The binder covers a largely helical surface of the EKC/KEOPS complex subunit TPRKB-like protein from Comatulida. A hydrophobic patch lies at its centre, with a strand and loop along one side and polar and charged residues around the rim.

Target sequence: MEFVKHFKVQTFADFMVSLALFGNVENAEEVKKHIGSGNIDAAILSPDLVADPFQVLVATNKAIYNQKNGKLKTRSVNSEILYNISPSKNIGESFKLFSFQNDAKYLLVVLLDDKENEKLGILKTRIVGDLISLENLANISDTDRIKKIYKIQEEELQCSSLVDSIVSRIATKEVT

Starting minibinder, 77 residues: MEFTEEEKEFIEIAEEAVERKRKKTKKKFKKVSSEDQAKFLAFLESLDEDSAEQILEFLYLAIENGRFGSFIFILRF

Modelled complex:
């Protein structure tokens, strides 16, 4: 059973974005140290405010675009994903919202151009936990908190899906 | 840069894939009401080139993932 989802994000290149969800994580603090020391080439988020894989894909596409054009607002393409997915234009607030806690039990991982699962293989040796289906996002995410941070009104959800409301805000953040 | 024949063929296939996606996006856009088309084009014209390009990349990504509602909702401003 395959739990890793692969997405293509650039139109004429065989570029790939891989999403993986880990549950029953026992060593989140150790994982955070590996990120800080540059030993992990991935974006790792708390899934608490992630409603759907497409939300991450939109933020990632923006990060790849900014990297290619020399317009990163943060230090790396991986950190740019955390900034882009956030409704806040404040980098610190964005990391506070979408980073994971030292005692996190779920980690959502974004891997860029991991065609042979090399980066995933390394992560599996670094994360003490289980690779679980992305369908679990529906049960993990805090929908009320998502609506609050993205400032999504209930009237809006009568005319659009939650995911559409979120990604539209991500896509237009820099021009609104 | 000098490419092998296999590399040249791959480049051509990739360029055709990009053009196909652009045509698909234009086809979907033409099905939107004239009023909404005008609103979207006016929005794009208000943006600098890089911002407009990023919005178009979002539109492409949304259509390819069956998220047509995301396109309509972007017209909210």

The structures are modelled, and every verdict on binding is a prediction drawn from them rather than a measurement.

## Candidate 1: positions 58 and 70

Predicted binding after mutating F to V at position 58 and S to L at position 70 is worse than that of the starting design. In binder helix 3, valine still meets target V58 and A171 but no longer reaches V167. In helix 4, leucine trades serine's hydrogen bond to target D164 for packing against V167 and S168. Either loss could matter, and neither mutation is kept.

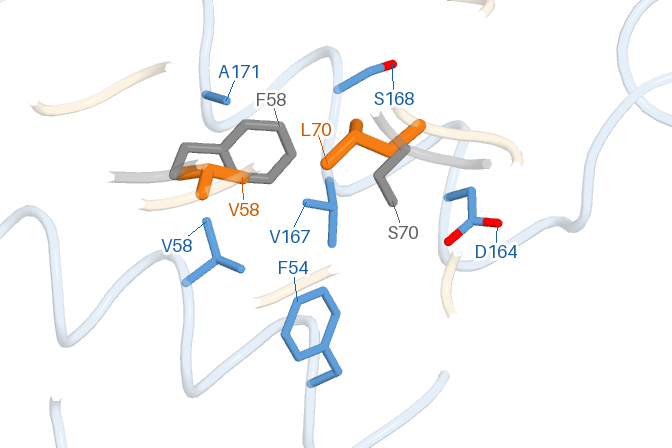
F58V and S70L near target V58, D164, V167 and A171, with old side chains gray, new ones orange and target residues blue. Only one of the repeated predictions is pictured each time, with dashes for its possible hydrogen bonds; the text goes by what most predictions agree on, which may be fewer bonds.

## Candidate 2: position 18

If V is changed to I at position 18, binding is likely to be comparable. This helix 1 valine rests against target T11 and F12, whereas isoleucine only grazes F12, suggesting that this packing contributes little. The starting design stays.

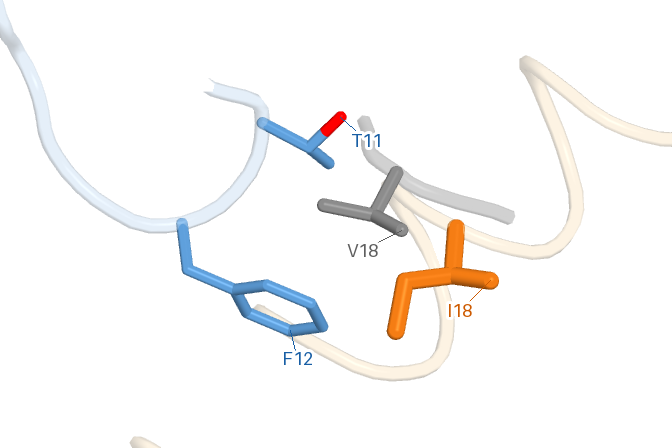
V18I beside target T11 and F12.

## Candidate 3: position 57

E to T at position 57 is predicted to be a strongly affinity-enhancing change. The helix 3 glutamate hardly reaches target N61, but threonine hydrogen-bonds to it and settles against target T11 and F12. A compact side chain with both a hydroxyl and a methyl seems to suit this partly polar, partly greasy spot. This becomes the running best.

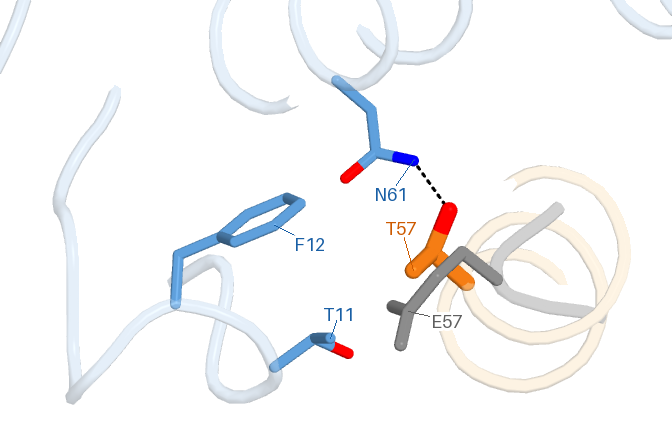
E57T with target T11, F12 and N61.

## Candidate 4: positions 50, 58 and 60

Changing D to V at position 50, F to E at position 58 and Y to T at position 60 is expected to leave the binder holding far less tightly. Binder V50 gives up a salt bridge to target K71 and hydrogen bonds to target Y65. Binder E58 finds new hydrogen bonds but brings a charge against nonpolar target V58 and A171, probably at a cost. Binder T60 shifts toward target Q10. All are discarded.

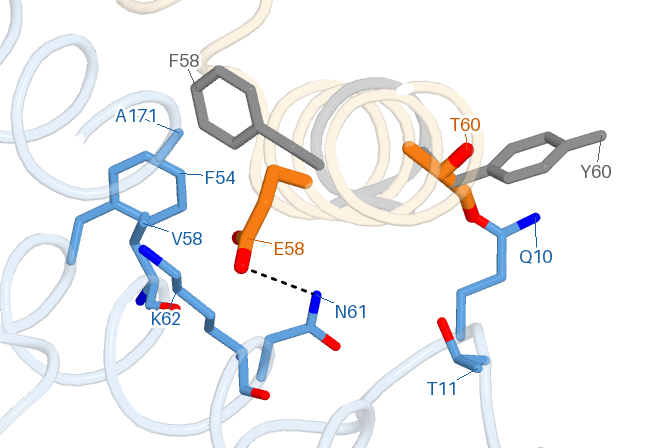
F58E and Y60T among target Q10, V58, N61, K62 and A171.

## Candidate 5: positions 61 and 65

The thing to know about L to V at position 61 with N to Y at position 65 is that it greatly weakens the modelled interaction. Binder L61 spans target F54, L57, V58 and N61, and valine falls short of L57 and V58. The tyrosine adds packing with target F7 and L57 and a hydrogen bond to the K8 backbone. Lost central packing may outweigh those gains, though the effects are not separated. Neither is kept.

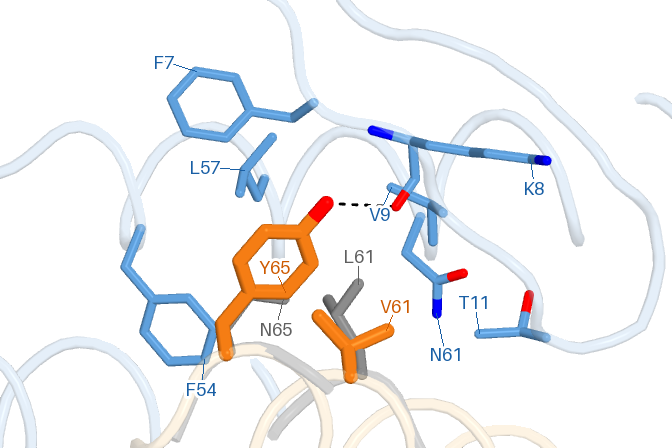
L61V and N65Y against target F7, K8, F54, L57 and N61.

## Candidate 6: position 60

Next is Y to F at position 60: predicted binding worsens sharply. The helix 3 tyrosine only brushes target T11, and phenylalanine, lacking the hydroxyl, similarly skims Q10 and T11. The contacts do not explain so large a drop. Tyrosine stays.

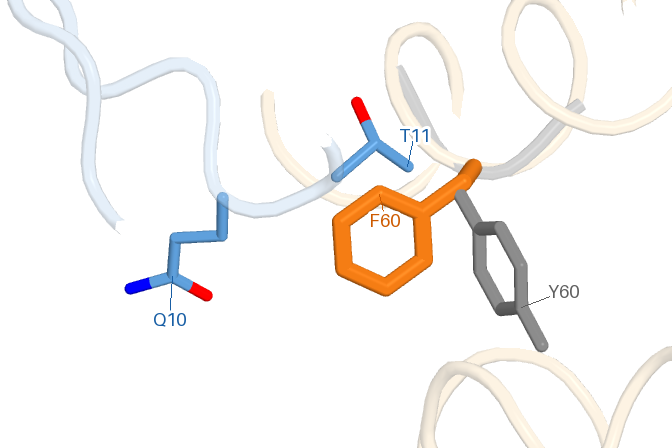
Y60F beside target Q10 and T11.

## Candidate 7: positions 64 and 65

After E to Q at position 64 and N to F at position 65, computed binding is better than that of the running best. Where glutamate scarcely met the target's strand, glutamine hydrogen-bonds to the backbone of K8 and Q10 and lies against V9. Asparagine touched only target F54, while phenylalanine also reaches F7, V9 and L57. This end of helix 3 now appears to satisfy both the exposed backbone and the hydrophobic cluster beside it. The mutations share the credit and are carried forward with binder T57.

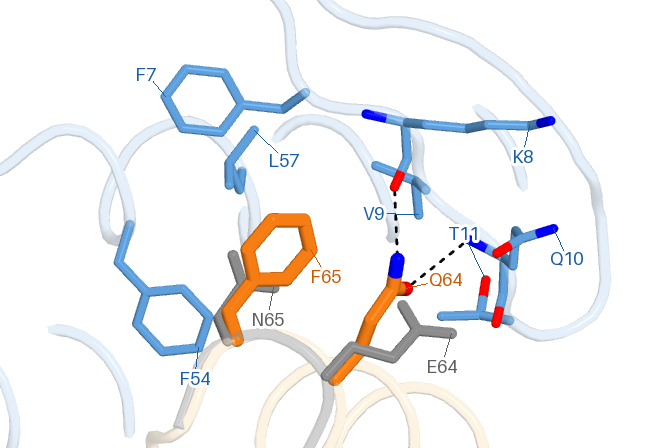
E64Q and N65F with target F7, K8, V9, Q10, F54 and L57.

## Candidate 8: positions 32, 70 and 74

With V to P at position 32, S to A at position 70 and I to V at position 74, binding is likely to be poorer. Binder position 32 lies in a loop with no lasting target contact. In helix 4, alanine holds target D164 through its backbone but has no hydroxyl to offer, and valine loses isoleucine's packing against target S168 and T172. Those trims plausibly loosen the helix's grip, and the set is dropped.

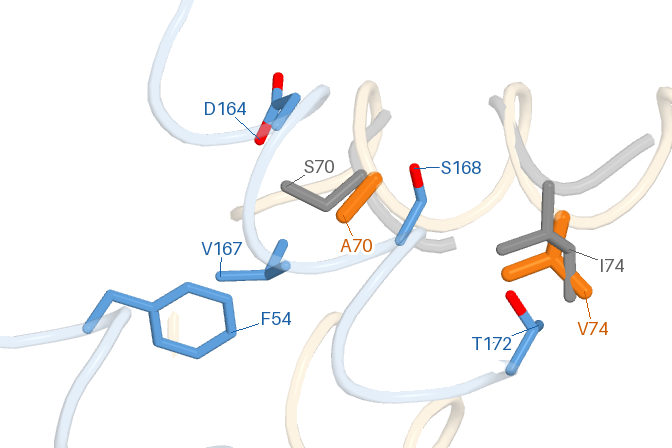
S70A and I74V near target D164, S168 and T172.

## Candidate 9: position 51

S to G at position 51 is an affinity-neutral change in the model. Either residue, early in helix 3, merely grazes target V175, which exchanges contact with binder F43 for binder Q54 and I55. The running best is unchanged.

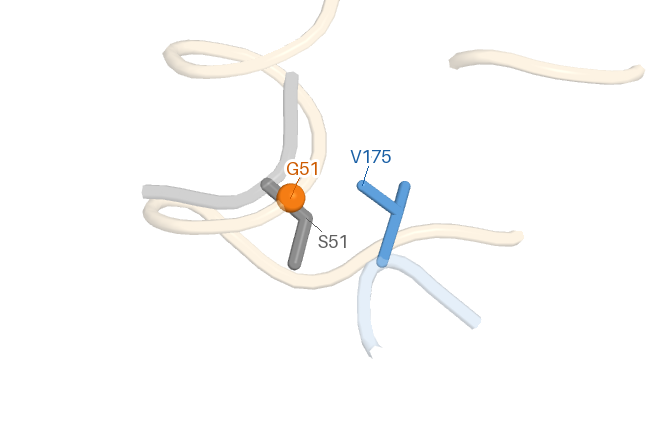
S51G beside target V175.

## Candidate 10: positions 70 and 73

S to A at position 70 with F to A at position 73 leaves the binder less tightly bound, by prediction. The serine hydroxyl beside target D164 disappears again. Removing the ring also gives up target E156, S160 and S165, leaving binder A73 against D164. Either change could be responsible, and neither is adopted here.

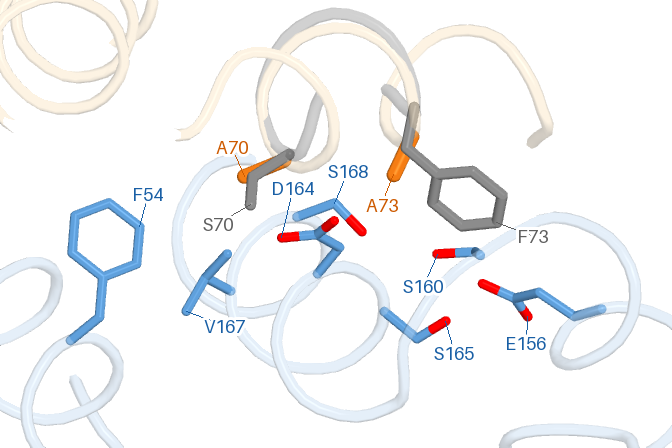
S70A and F73A with target E156, S160, D164 and S165.

## Candidate 11: positions 60 and 62

Y to I at position 60 together with A to S at position 62 leaves the predicted interaction about where it was. In the running best, binder Y60 leans on target T11, and isoleucine does likewise. Binder position 62 hardly meets target F54 with either side chain. These similar contacts fit the result, and the running best stands.

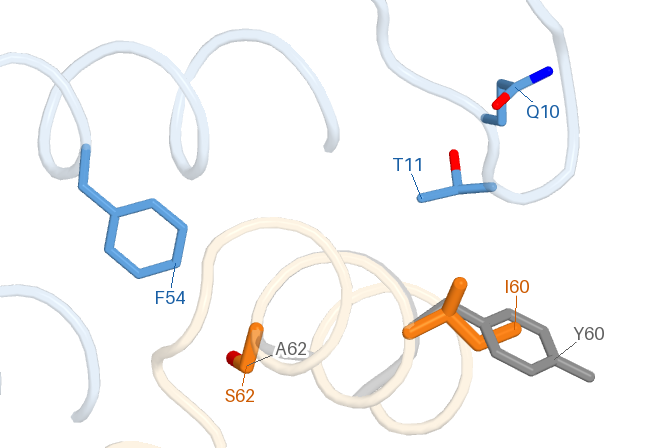
Y60I and A62S near target Q10, T11 and F54.

## Candidate 12: positions 69 and 73

For G to D at position 69 with F to A at position 73, modelled binding worsens. The helix 4 glycine sits at the fringe of target D164, so aspartate puts like charges close together. Alanine again surrenders the ring's contacts with target E156, S160 and S165. Repulsion is a reasonable suspect but is not isolated, and the pair is set aside.

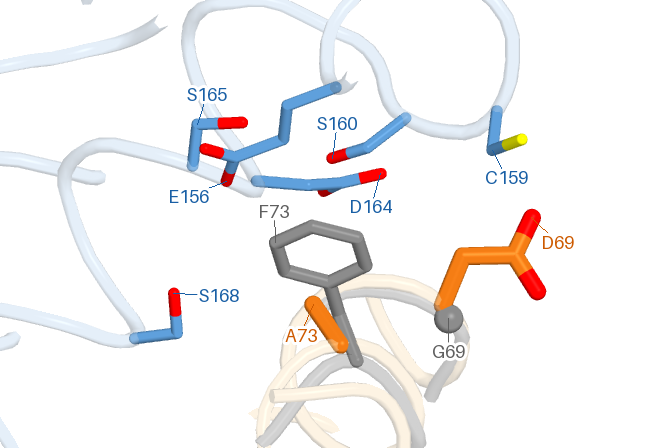
G69D and F73A near target E156, S160, D164 and S165.

## Candidate 13: positions 54 and 58

Expected binding after Q to E at position 54 and F to M at position 58 is far worse than that of the running best. Glutamate stays against target Y65 but loses glutamine's hydrogen bond to target N66. Methionine keeps target V58 and A171 and adds K62, yet misses V167, hinting that hydrophobicity alone cannot replace the ring's shape. Both are rejected.

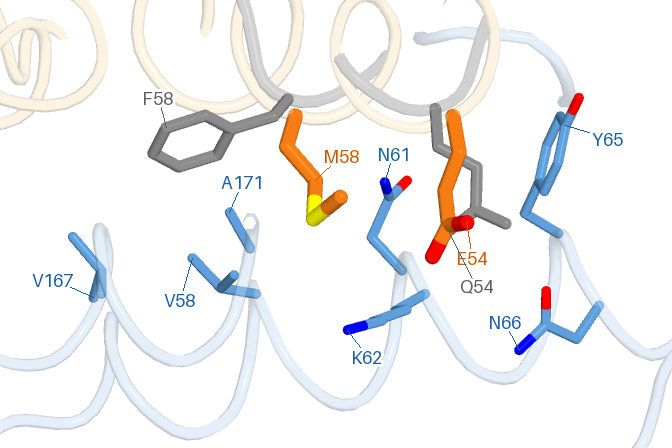
Q54E and F58M among target V58, K62, Y65, N66, V167 and A171.

## Candidate 14: positions 43, 55 and 58

If F goes to M at position 43, I to K at position 55 and F to R at position 58, binding is likely to be far poorer. The variant cannot be placed reliably, so its contacts are unknown. Previously, binder F43 met target V175, binder I55 skimmed target A171 and T172, and binder F58 covered the hydrophobic centre. Positive charges presumably suit this surface badly. Nothing is carried forward.

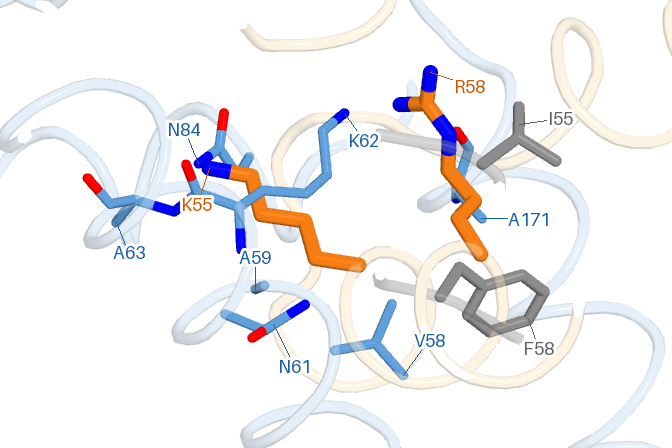
I55K and F58R, laid onto the earlier design's pose, near target V58, K62 and A171.

## Candidate 15: positions 57, 60 and 73

Combining T to E at position 57, Y to I at position 60 and F to A at position 73 is computed to reduce affinity greatly. Restoring glutamate forfeits threonine's hydrogen bond to target N61 and its packing with F12. Isoleucine retains target T11, while alanine makes only glancing contacts. Given candidate 3, the reversal probably accounts for much of the loss. The running best holds.

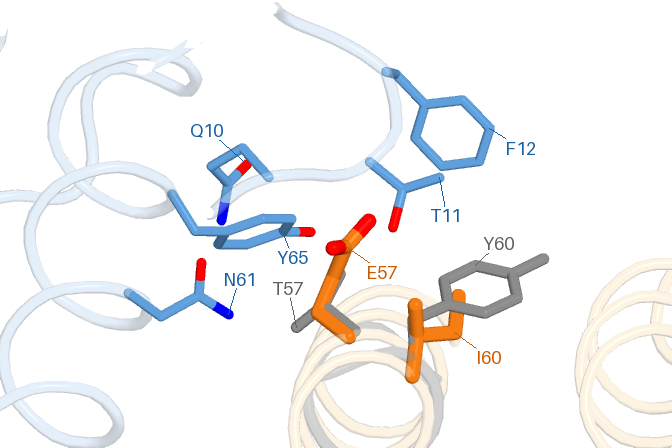
T57E and Y60I with target T11, F12 and N61.

## Candidate 16: position 60

Y to T at position 60 is predicted to leave the binder gripping less tightly. Both residues contact target T11, so the local picture explains little. Farther away, binder R67 loses its salt bridge to target D52, but that also happens without penalty in candidate 11. Tyrosine is retained.

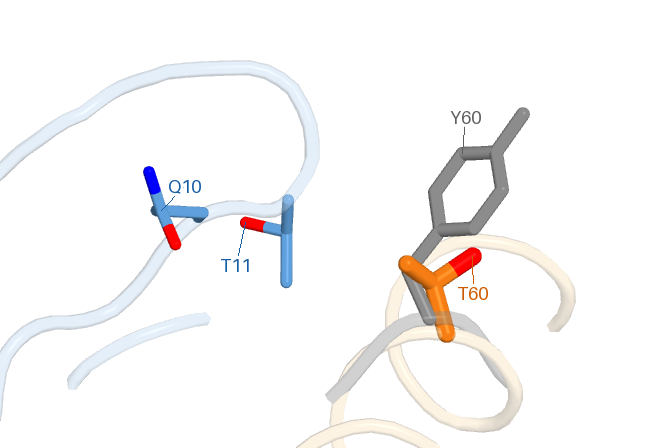
Y60T beside target Q10 and T11.

## Candidate 17: positions 51, 73 and 77

Taken together, S to G at position 51, F to A at position 73 and F to L at position 77 strengthen the predicted interaction. Glycine still only grazes target V175, alanine swaps the ring's contacts for target D164, and the terminal leucine lies against target S168 and R169 as phenylalanine did. Elsewhere, binder L47 gains target T176, while binder Q54 and I55 take over target V175 from binder F43.

The glycine was neutral alone and the alanine appeared only in losing combinations, so the leucine may matter, but it is never tested alone. The contacts offer no clear explanation. All three mutations enter the running best.

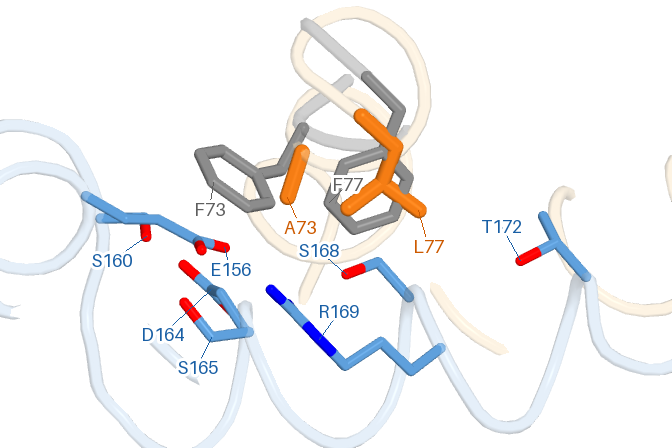
F73A and F77L near target E156, S160, D164, S168 and R169.

## Candidate 18: positions 65, 67 and 74

Here the mutations are F to D at position 65, R to K at position 67 and I to V at position 74: predicted binding worsens greatly. No dependable bound arrangement emerges. Aspartate replaces a ring that sat among target F7, V9, F54 and L57, probably a poor home for a charge. The other mutations alter residues that covered target F54 and V163, and S168 and T172. None is kept.

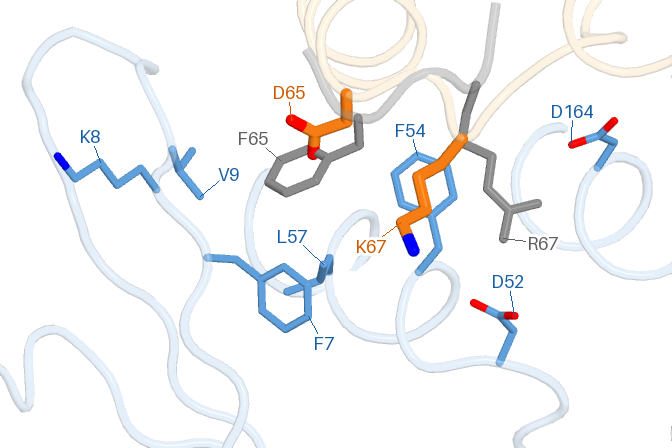
F65D and R67K with target F7, V9, D52, F54 and L57.

## What this target wants

The overall best is candidate 17, predicted to bind far better than the starting design. It carries S51G, E57T, E64Q, N65F, F73A and F77L.

Final sequence: MEFTEEEKEFIEIAEEAVERKRKKTKKKFKKVSSEDQAKFLAFLESLDEDGAEQILTFLYLAIQFGRFGSFIAILRL

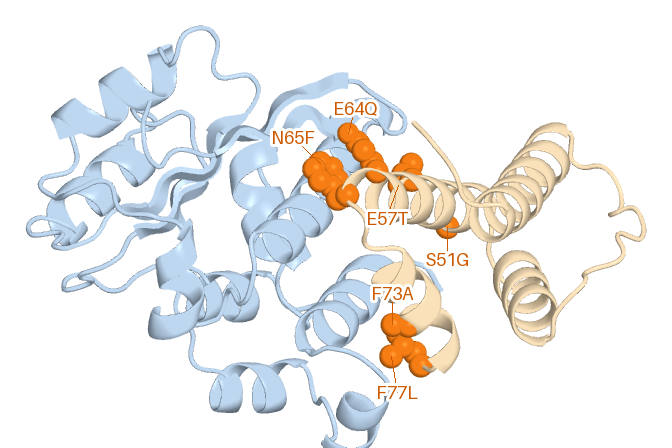
The whole final complex, with the target pale blue, the binder pale orange and side chains that differ from the start as orange spheres.

The predictions favor an interface carried by binder helix 3, with bulky hydrophobic F58, L61 and F65 covering the target patch formed by F7, V9, F54, L57, V58, V167 and A171. Beside these, they favor neutral hydrogen-bonding side chains: threonine at binder position 57 facing target N61, the clearest single gain, and glutamine at 64 facing the strand's backbone.

At the rim, the favored design keeps binder D50 paired with target K71, binder S70 bonded to target D164, and binder I74 against target S168 and T172. Binder position 60 is safest as tyrosine, with isoleucine apparently tolerated, and alanine at 73 is supported only alongside binder G51 and L77.

Although much of the evidence comes from combined mutations, the predictions argue against charges at binder positions 57, 58 and 65, smaller side chains at 58 and 61, and an acidic residue next to target D164.